Scientist: The target is an HK97 gp10 family phage protein from Streptomyces, possibly just one domain of it: MADGCKFVLRATYTDVGGEMVATVGLVVANTPAAAEAIESRIERIQSDAVGSDRAPTVRPFAVPGTQAAAWSEKMGIGGAATQVYLPDSPYTVTITTGPTDSARPVGQLPEPWAFIGFEERAPYRNTAKALAAIYADDLRRTVLGK

The starting design is a 63-residue minibinder: LSYSSEIIEAQREYFRKRGIRVGIYLVPADSSRSDEEEREAARILEELLIKGLGIKRDEIEFR

Computed backbone of the complex, before any changes:
Amino acid sequence: MADGCKFVLRATYTDVGGEMVATVGLVVANTPAAAEAIESRIERIQSDAVGSDRAPTVRPFAVPGTQAAAWSEKMGIGGAATQVYLPDSPYTVTITTGPTDSARPVGQLPEPWAFIGFEERAPYRNTAKALAAIYADDLRRTVLGK
Amino acid sequence: LSYSSEIIEAQREYFRKRGIRVGIYLVPADSSRSDEEEREAARILEELLIKGLGIKRDEIEFR
Repeated sequence: MADGCKFVLRATYTDVGGEMVATVGLVVANTPAAAEAIESRIERIQSDAVGSDRAPTVRPFAVPGTQAAAWSEKMGIGGAATQVYLPDSPYTVTITTGPTDSARPVGQLPEPWAFIGFEERAPYRNTAKALAAIYADDLRRTVLGK
Repeated sequence: LSYSSEIIEAQREYFRKRGIRVGIYLVPADSSRSDEEEREAARILEELLIKGLGIKRDEIEFR
């Protein structure tokens, strides 16, 4: 866990087509300032890590009996966090993505994500960014009364 | 950096059309969820999964 983190709740899910596994982490920080610091740190790491192997932003956990049965940190090649920056919120959301056990490649993502590259790991990074954008919108608009 | 509402809705539609399959487990931070803070966090995570991705409540399983 990152410094300033109080606890993390995690969920693992896959898409129906078996192209992607994701583990989402709802981070509850000690303070709203700690949550903003966690968001900024992850943003900096992800921004600086073009073309390199990266540790996942949230530790994956496997789900036996599903296409995520072998899901692990080594398979977590995509990562993102929400960019909410709300002064009264101790929450941030982290996402780690990667291939399923079927290893089917992720198809074309919609714009703007389709421009970010076609390297094998880039589709998972772009998927994580897309999910982070959705979660940030939801956290701001529907979950936190915005 | 934020995205326009149109871009966000296109991303939701993309993920919802692909569908999201069950395999969801919330990993408990401890053996108890009686802490109000932990219950609120669980509620928030459930809402993100349901509202954001169209996952059904009965597809969310705890461990």

How does it sit?

Colleague: Every structure and binding outcome here is a computational prediction, not a measurement. The binder's first helix lies against target Pro110, Trp113 and the helix bearing Ile134. Its strand pairs with the target's around Thr14, and its second helix covers target Phe7, Leu9 and Leu26.

Scientist: The first trial combines p.Gln11Tyr, p.Val27Ile and p.Glu37Tyr. Gln11 touches target Pro110, Trp113 and Ile134, Val27 meets Arg10 and Phe61, and Glu37 meets Lys6 and Phe7. How do you rate it?

Colleague: Harmful to predicted binding, most likely. Tyr11 trades target Pro110 and Trp113 for Ala130, Ile27 loses a backbone hydrogen bond to Arg10, and Tyr37 cannot keep the Lys6 salt bridge. Any of these could contribute.

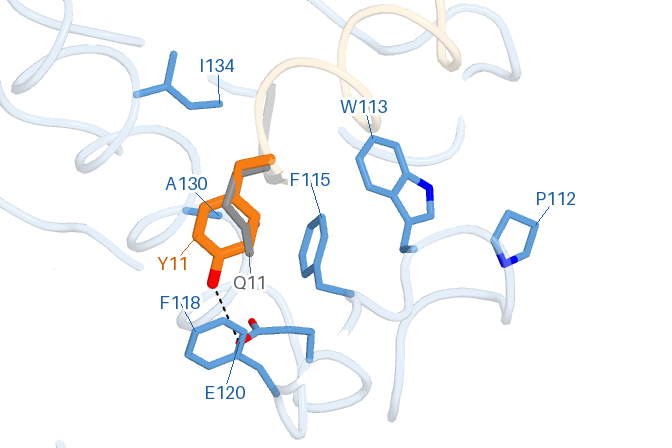
p.Gln11Tyr, old side chain gray and new orange, with target residues including Trp113, Ala130 and Ile134 in blue. Each close-up shows one of several predicted models, with close polar atoms joined by dashes; only those that persist from model to model count as bonds in the text.

Scientist: Arg21 contacts target Thr14 and Val16, Glu40 grazes Tyr91, and Leu48 rests against Tyr135, Asp138 and Leu139. What do p.Arg21Lys, p.Glu40Val and p.Leu48Phe do to affinity?

Colleague: They lower it sharply in the prediction. The binder can no longer be placed reliably, so contacts offer no explanation.

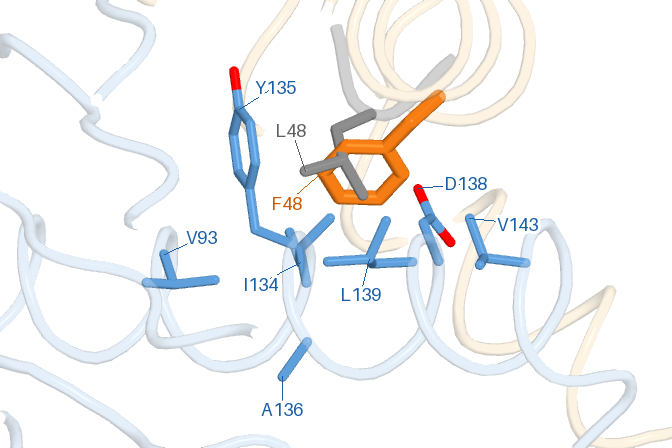
p.Leu48Phe near target Tyr135, Asp138 and Leu139.

Scientist: Tyr3 touches target Pro112, Trp113 and Ala133, Arg18 forms salt bridges with Asp15 and Glu19, and Arg43 has no stable partner. How does binding shift, if at all, with p.Tyr3Glu, p.Arg18Lys and p.Arg43Lys?

Colleague: It is predicted to shift downward, with an uncertain placement. Both lysines preserve charge, so glutamate beside a nonpolar target patch is a suspect, though only that.

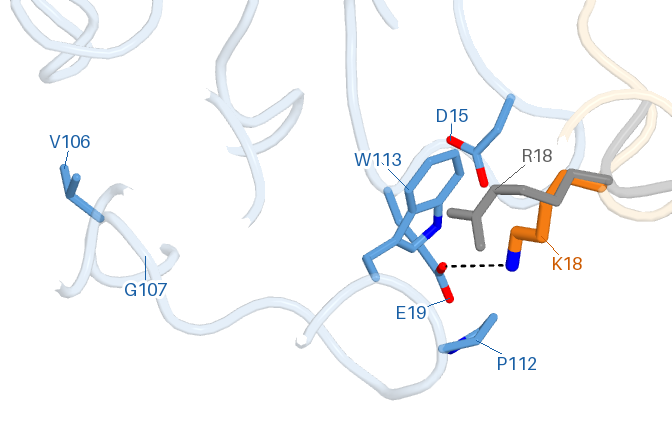
p.Arg18Lys near target Asp15 and Glu19.

Scientist: Up, down or flat for p.Gln11Leu, p.Ile20Tyr and p.Ala42Leu? Gln11 sits by target Pro110, Trp113 and Ile134, Ile20 touches Tyr13 and Asp15, and Ala42 hardly reaches Leu9.

Colleague: Up, as modelled, and all three carry forward as the current lead. Leu11 keeps its target neighbors and adds Ala130, Tyr20 keeps its partners, and Leu42 settles against Leu9. Fuller hydrophobic packing may explain it, but no substitution can take sole credit.

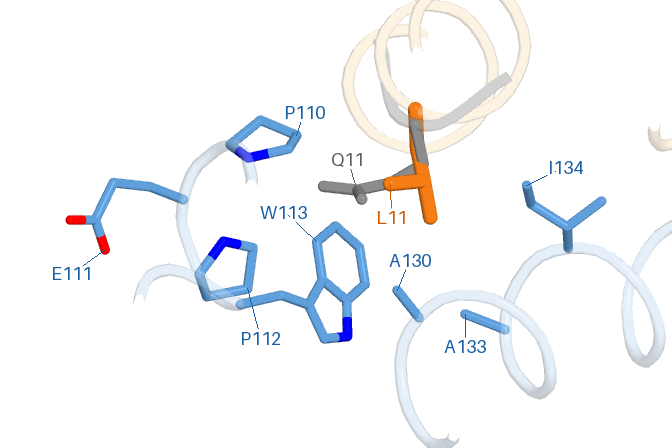
p.Gln11Leu among target Pro110, Trp113, Ala130 and Ile134.

Scientist: Are p.Tyr3Ile, p.Phe15Trp and p.Ile44Phe a gain or a loss? Tyr3 lies by target Trp113, Phe15 nestles among Thr127, Ala130, Leu131 and Ile134, and Ile44 touches Leu26 and Tyr91.

Colleague: Seemingly a large loss in predicted binding, with no dependable placement. Bigger rings at binder positions 15 and 44 might crowd the interface.

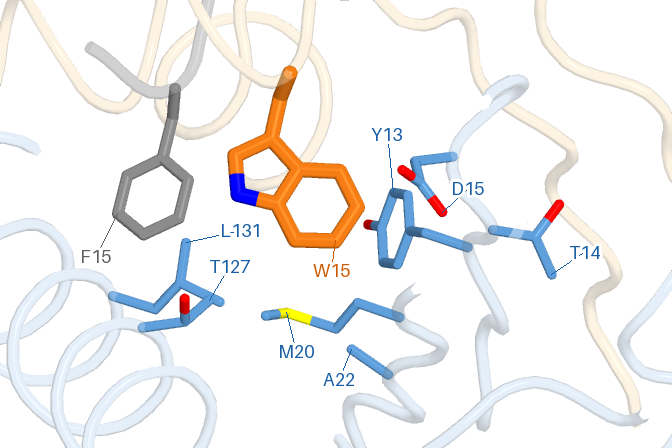
p.Phe15Trp near target Tyr13, Thr127 and Leu131.

Scientist: In the current lead, Tyr25 only brushes target Arg10, Ala11, Thr12 and Phe61. Rate p.Tyr25Asn.

Colleague: Neutral, most likely, in the prediction, so it is not kept. Asn25 rests against target Phe61, and binder Ile24 gains Ala11. The loosely engaged ring apparently contributes little here.

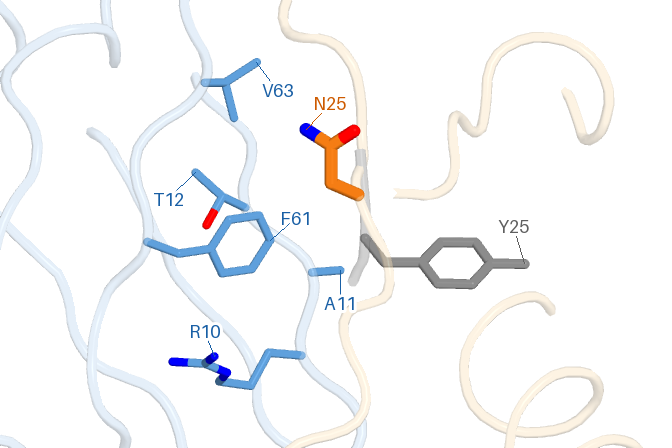
p.Tyr25Asn near target Arg10 and Phe61.

Scientist: Leu11 contacts target Pro110, Trp113, Ala130 and Ile134. What does p.Leu11Tyr do to affinity?

Colleague: Nothing meaningful; computed affinity holds steady, and leucine stays. Tyr11 lies against target Ala130, Ala133 and Ile134, while binder Tyr3 loses Pro112 and Trp113. The changes may offset each other, suggesting the first trial's loss comes from its other substitutions.

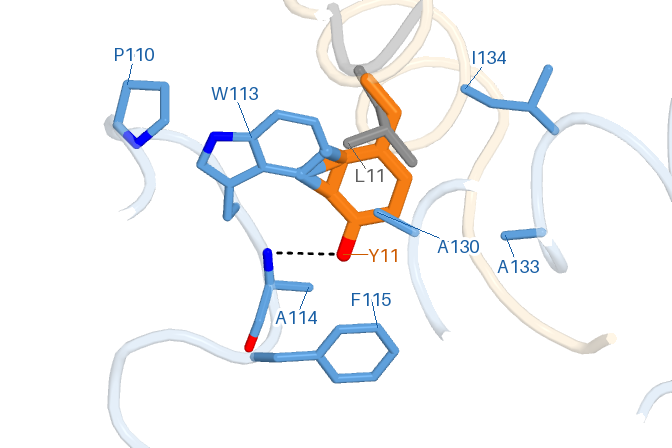
p.Leu11Tyr near target Trp113, Ala130, Ala133 and Ile134.

Scientist: How does binding shift with p.Phe15Leu, p.Ile44Val and p.Leu49Tyr? Phe15 sits by target Leu131 and Ile134, Ile44 by Leu26 and Tyr91, and Leu49 by Tyr13.

Colleague: Steeply downward, by prediction, and the placement is unreliable. Leucine might underfill Phe15's site, but the substitutions cannot be separated here.

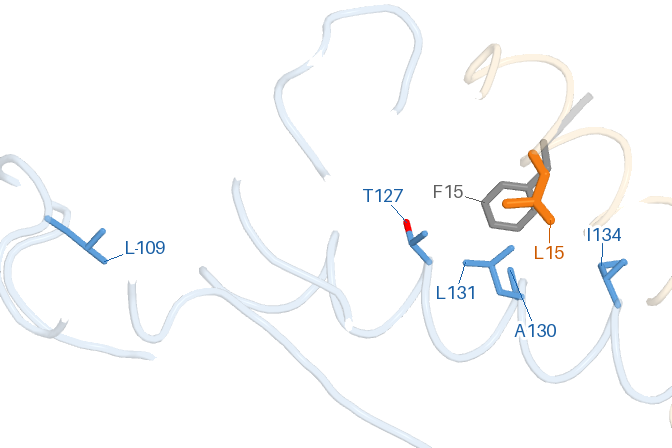
p.Phe15Leu near target Thr127, Leu131 and Ile134.

Scientist: Up, down or flat for p.Tyr3Arg, replacing the ring against target Pro112, Trp113 and Ala133?

Colleague: Down, as computed. Arg3 finds no lasting partner, and binder Tyr14 loses its hydrogen bond to the target's Gln108 backbone. A flexible, charged side chain probably suits this nonpolar patch poorly.

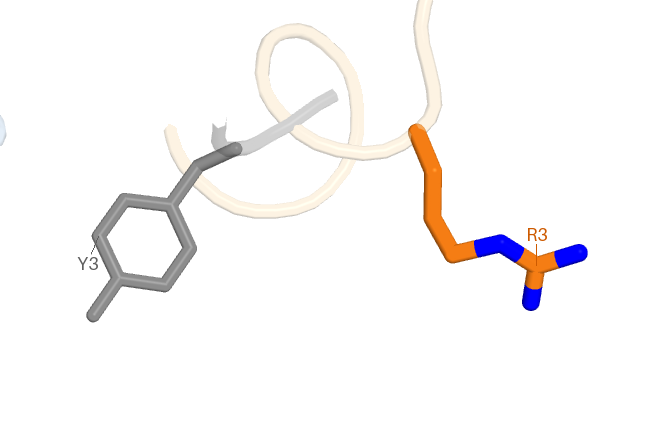
p.Tyr3Arg, with the old binder laid onto the new pose and no target residue close enough to draw.

Scientist: Arg12 forms salt bridges with target Asp137 and Asp138, Leu48 touches Tyr135, Asp138 and Leu139, and Leu53 touches Tyr13. Are p.Arg12Lys, p.Leu48Phe and p.Leu53Val a gain or a loss?

Colleague: Seemingly a heavy predicted loss. Lys12 drops the bridge to target Asp137, Phe48 moves toward Val24, Leu131 and Ile134, and Val53 scarcely reaches Tyr13. Binder Leu45 also loses target Leu26. Both Phe48 variants fare badly, hinting at crowding, though neither isolates it.

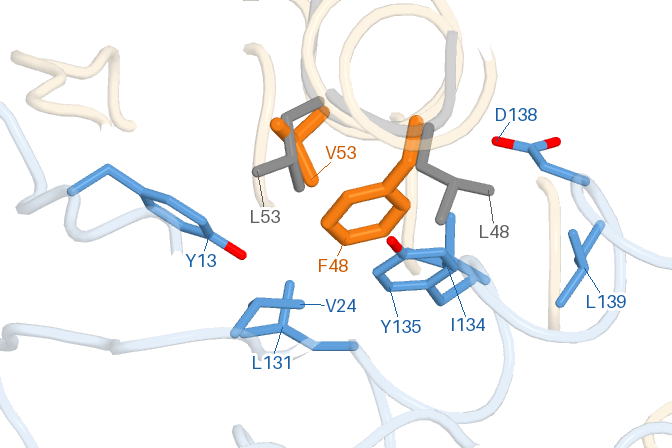
p.Leu48Phe and p.Leu53Val near target Tyr13, Val24, Leu131 and Tyr135.

Scientist: Rate p.Tyr25Trp, p.Arg33Tyr and p.Leu53Tyr. Tyr25 skims target Arg10 and Phe61, Arg33 touches Phe7, and Leu53 touches Tyr13.

Colleague: Very harmful, most likely, to modelled binding. Trp25 gains a backbone hydrogen bond to target Arg10, Tyr33 adds Lys6, and Tyr53 adds Leu131. Elsewhere, binder Ile8, Tyr14 and Glu37 lose contacts, but the contacts don't clearly explain so large a drop.

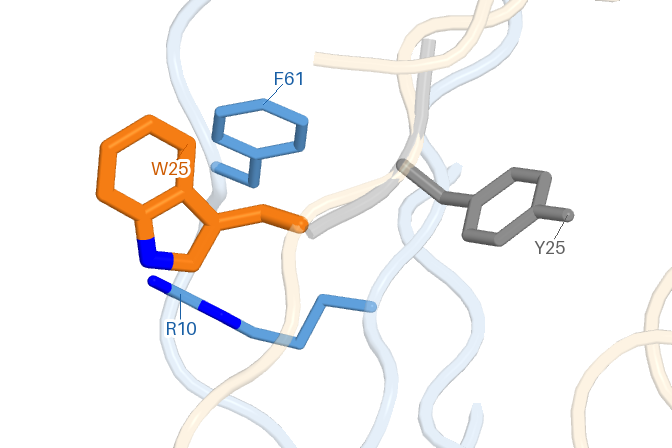
p.Tyr25Trp near target Arg10 and Phe61, with the old binder laid onto the new pose.

Scientist: What does p.Ile44Val alone do to affinity, given Ile44's contacts with target Leu26 and Tyr91?

Colleague: Predicted affinity holds steady, and isoleucine stays. Valine reaches the same partners, so a smaller branched side chain seems sufficient. That points toward p.Phe15Leu or p.Leu49Tyr in the earlier combination.

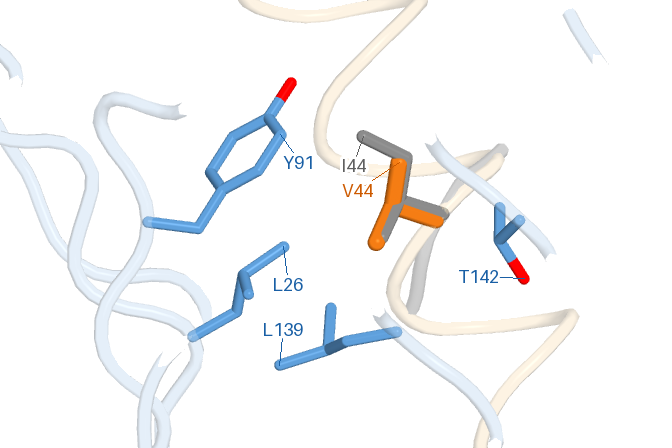
p.Ile44Val near target Leu26 and Tyr91.

Scientist: How does binding shift with p.Tyr3His, at the position touching target Pro112, Trp113 and Ala133?

Colleague: It isn't expected to shift appreciably, so tyrosine stays. His3 retains only target Trp113. An aromatic ring against that tryptophan may supply what arginine cannot.

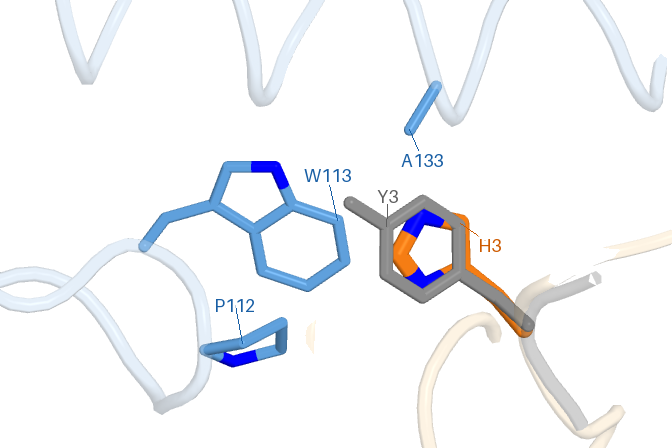
p.Tyr3His near target Pro112, Trp113 and Ala133.

Scientist: Gly23, in the binder's strand, makes only glancing contact with target Thr12 and Tyr13. Up, down or flat for p.Gly23Tyr?

Colleague: Up, in the prediction, and it joins the current lead. Tyr23 makes a backbone hydrogen bond with target Thr12 and lays its ring against Phe61, Val63 and Thr66. Tyrosine generally favors strands more than glycine does, so it plausibly steadies the pairing while covering more surface. Binder Leu49 and Lys51 also gain contacts, although Tyr14 loses its bond to target Gln108.

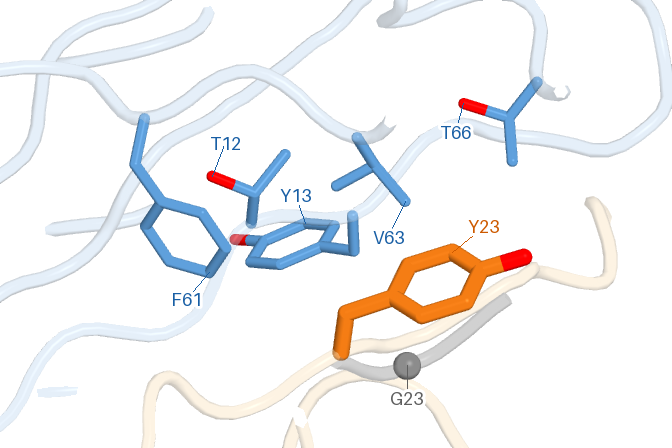
p.Gly23Tyr with target Thr12, Phe61, Val63 and Thr66.

Scientist: Tyr25 now has a backbone hydrogen bond with target Arg10 and leans on Phe61. Is p.Tyr25Asn a gain or a loss in this setting?

Colleague: Seemingly a loss in computed binding. Asn25 keeps both contacts and adds a hydrogen bond to target Arg10, so contacts alone don't explain it. Perhaps the ring matters more with Tyr23 nearby. A substitution that is neutral in one design can be costly in another.

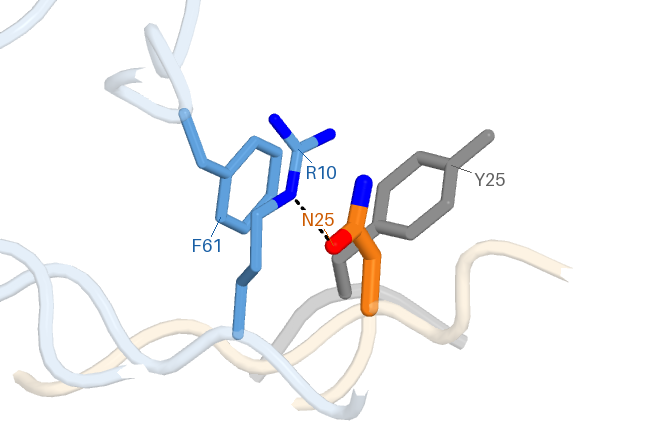
p.Tyr25Asn beside target Arg10 and Phe61.

Scientist: Rate p.Leu1Met, p.Tyr3Phe and p.Phe15Trp. Leu1 grazes target Gln83, Tyr3 touches Trp113 and Ala133, and Phe15 sits among Thr127, Ala130, Leu131 and Ile134.

Colleague: Most likely very harmful to predicted binding. Met1 has no steady partner, Phe3 merely brushes target Asn126, and Trp15 swings over to Tyr13, Thr14 and Asp15. Binder Arg21 loses its backbone bond to target Thr14. Tryptophan may be too large for the site, consistent with both Trp15 variants, though it never appears alone.

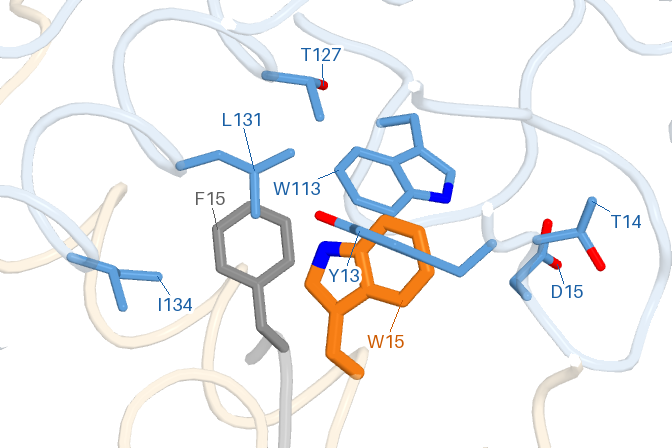
p.Phe15Trp near target Tyr13, Thr14, Asp15 and Leu131.

Scientist: What do p.Leu1Trp, p.Tyr25Ile and p.Lys51Trp do to affinity? Leu1 skims target Gln83, Tyr25 meets Arg10 and Phe61, and Lys51 touches Asp138.

Colleague: They lower it, as modelled. Trp1 finds no stable contact, Ile25 keeps its partners, and Trp51 hardly reaches target Asp138 or Arg141. Losing the ring at 25 or the positive charge near target Asp138 could contribute.

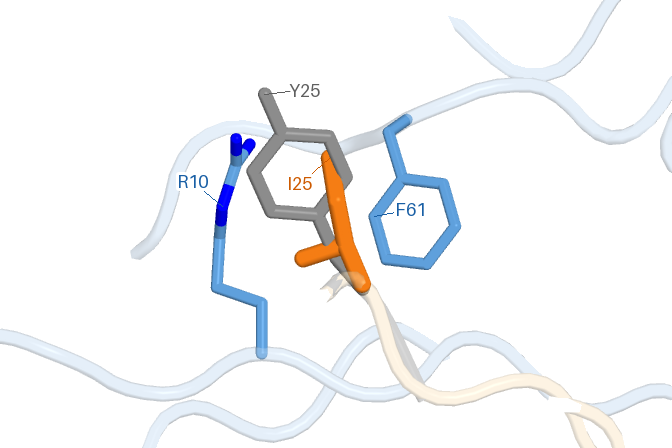
p.Tyr25Ile beside target Arg10 and Phe61.

Scientist: Which design is best overall?

Colleague: The one carrying p.Gln11Leu, p.Ile20Tyr, p.Gly23Tyr and p.Ala42Leu. It is predicted to bind far better than the start, with a confidently modelled interface: LSYSSEIIEALREYFRKRGYRVYIYLVPADSSRSDEEEREALRILEELLIKGLGIKRDEIEFR

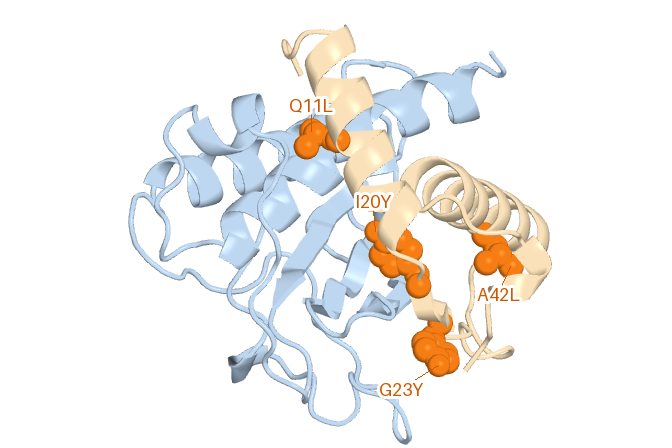
The final complex, target pale blue and binder pale orange, with side chains that differ from the start as orange spheres.

Scientist: What does this target want from a binder?

Colleague: The predictions favor a strand paired with target Arg10, Thr12 and Thr14, with binder Tyr23 and Tyr25 against Phe61. On the binder's first helix they favor leucine or tyrosine at 11 and phenylalanine at 15, against target Ala130 and Ile134, with tyrosine or histidine at 3 beside Trp113. Binder Arg12 and Arg18 complement the target's acidic patches. The second helix supplies aliphatic packing, with isoleucine or valine at 44 and leucines at 45, 48, 49 and 53.

They disfavor arginine at binder position 3 and, once Tyr23 is present, asparagine at 25. More tentatively, because these appear only in combinations, they argue against glutamate at 3, resizing Phe15, and bulky rings at 44, 48, 49 or 53.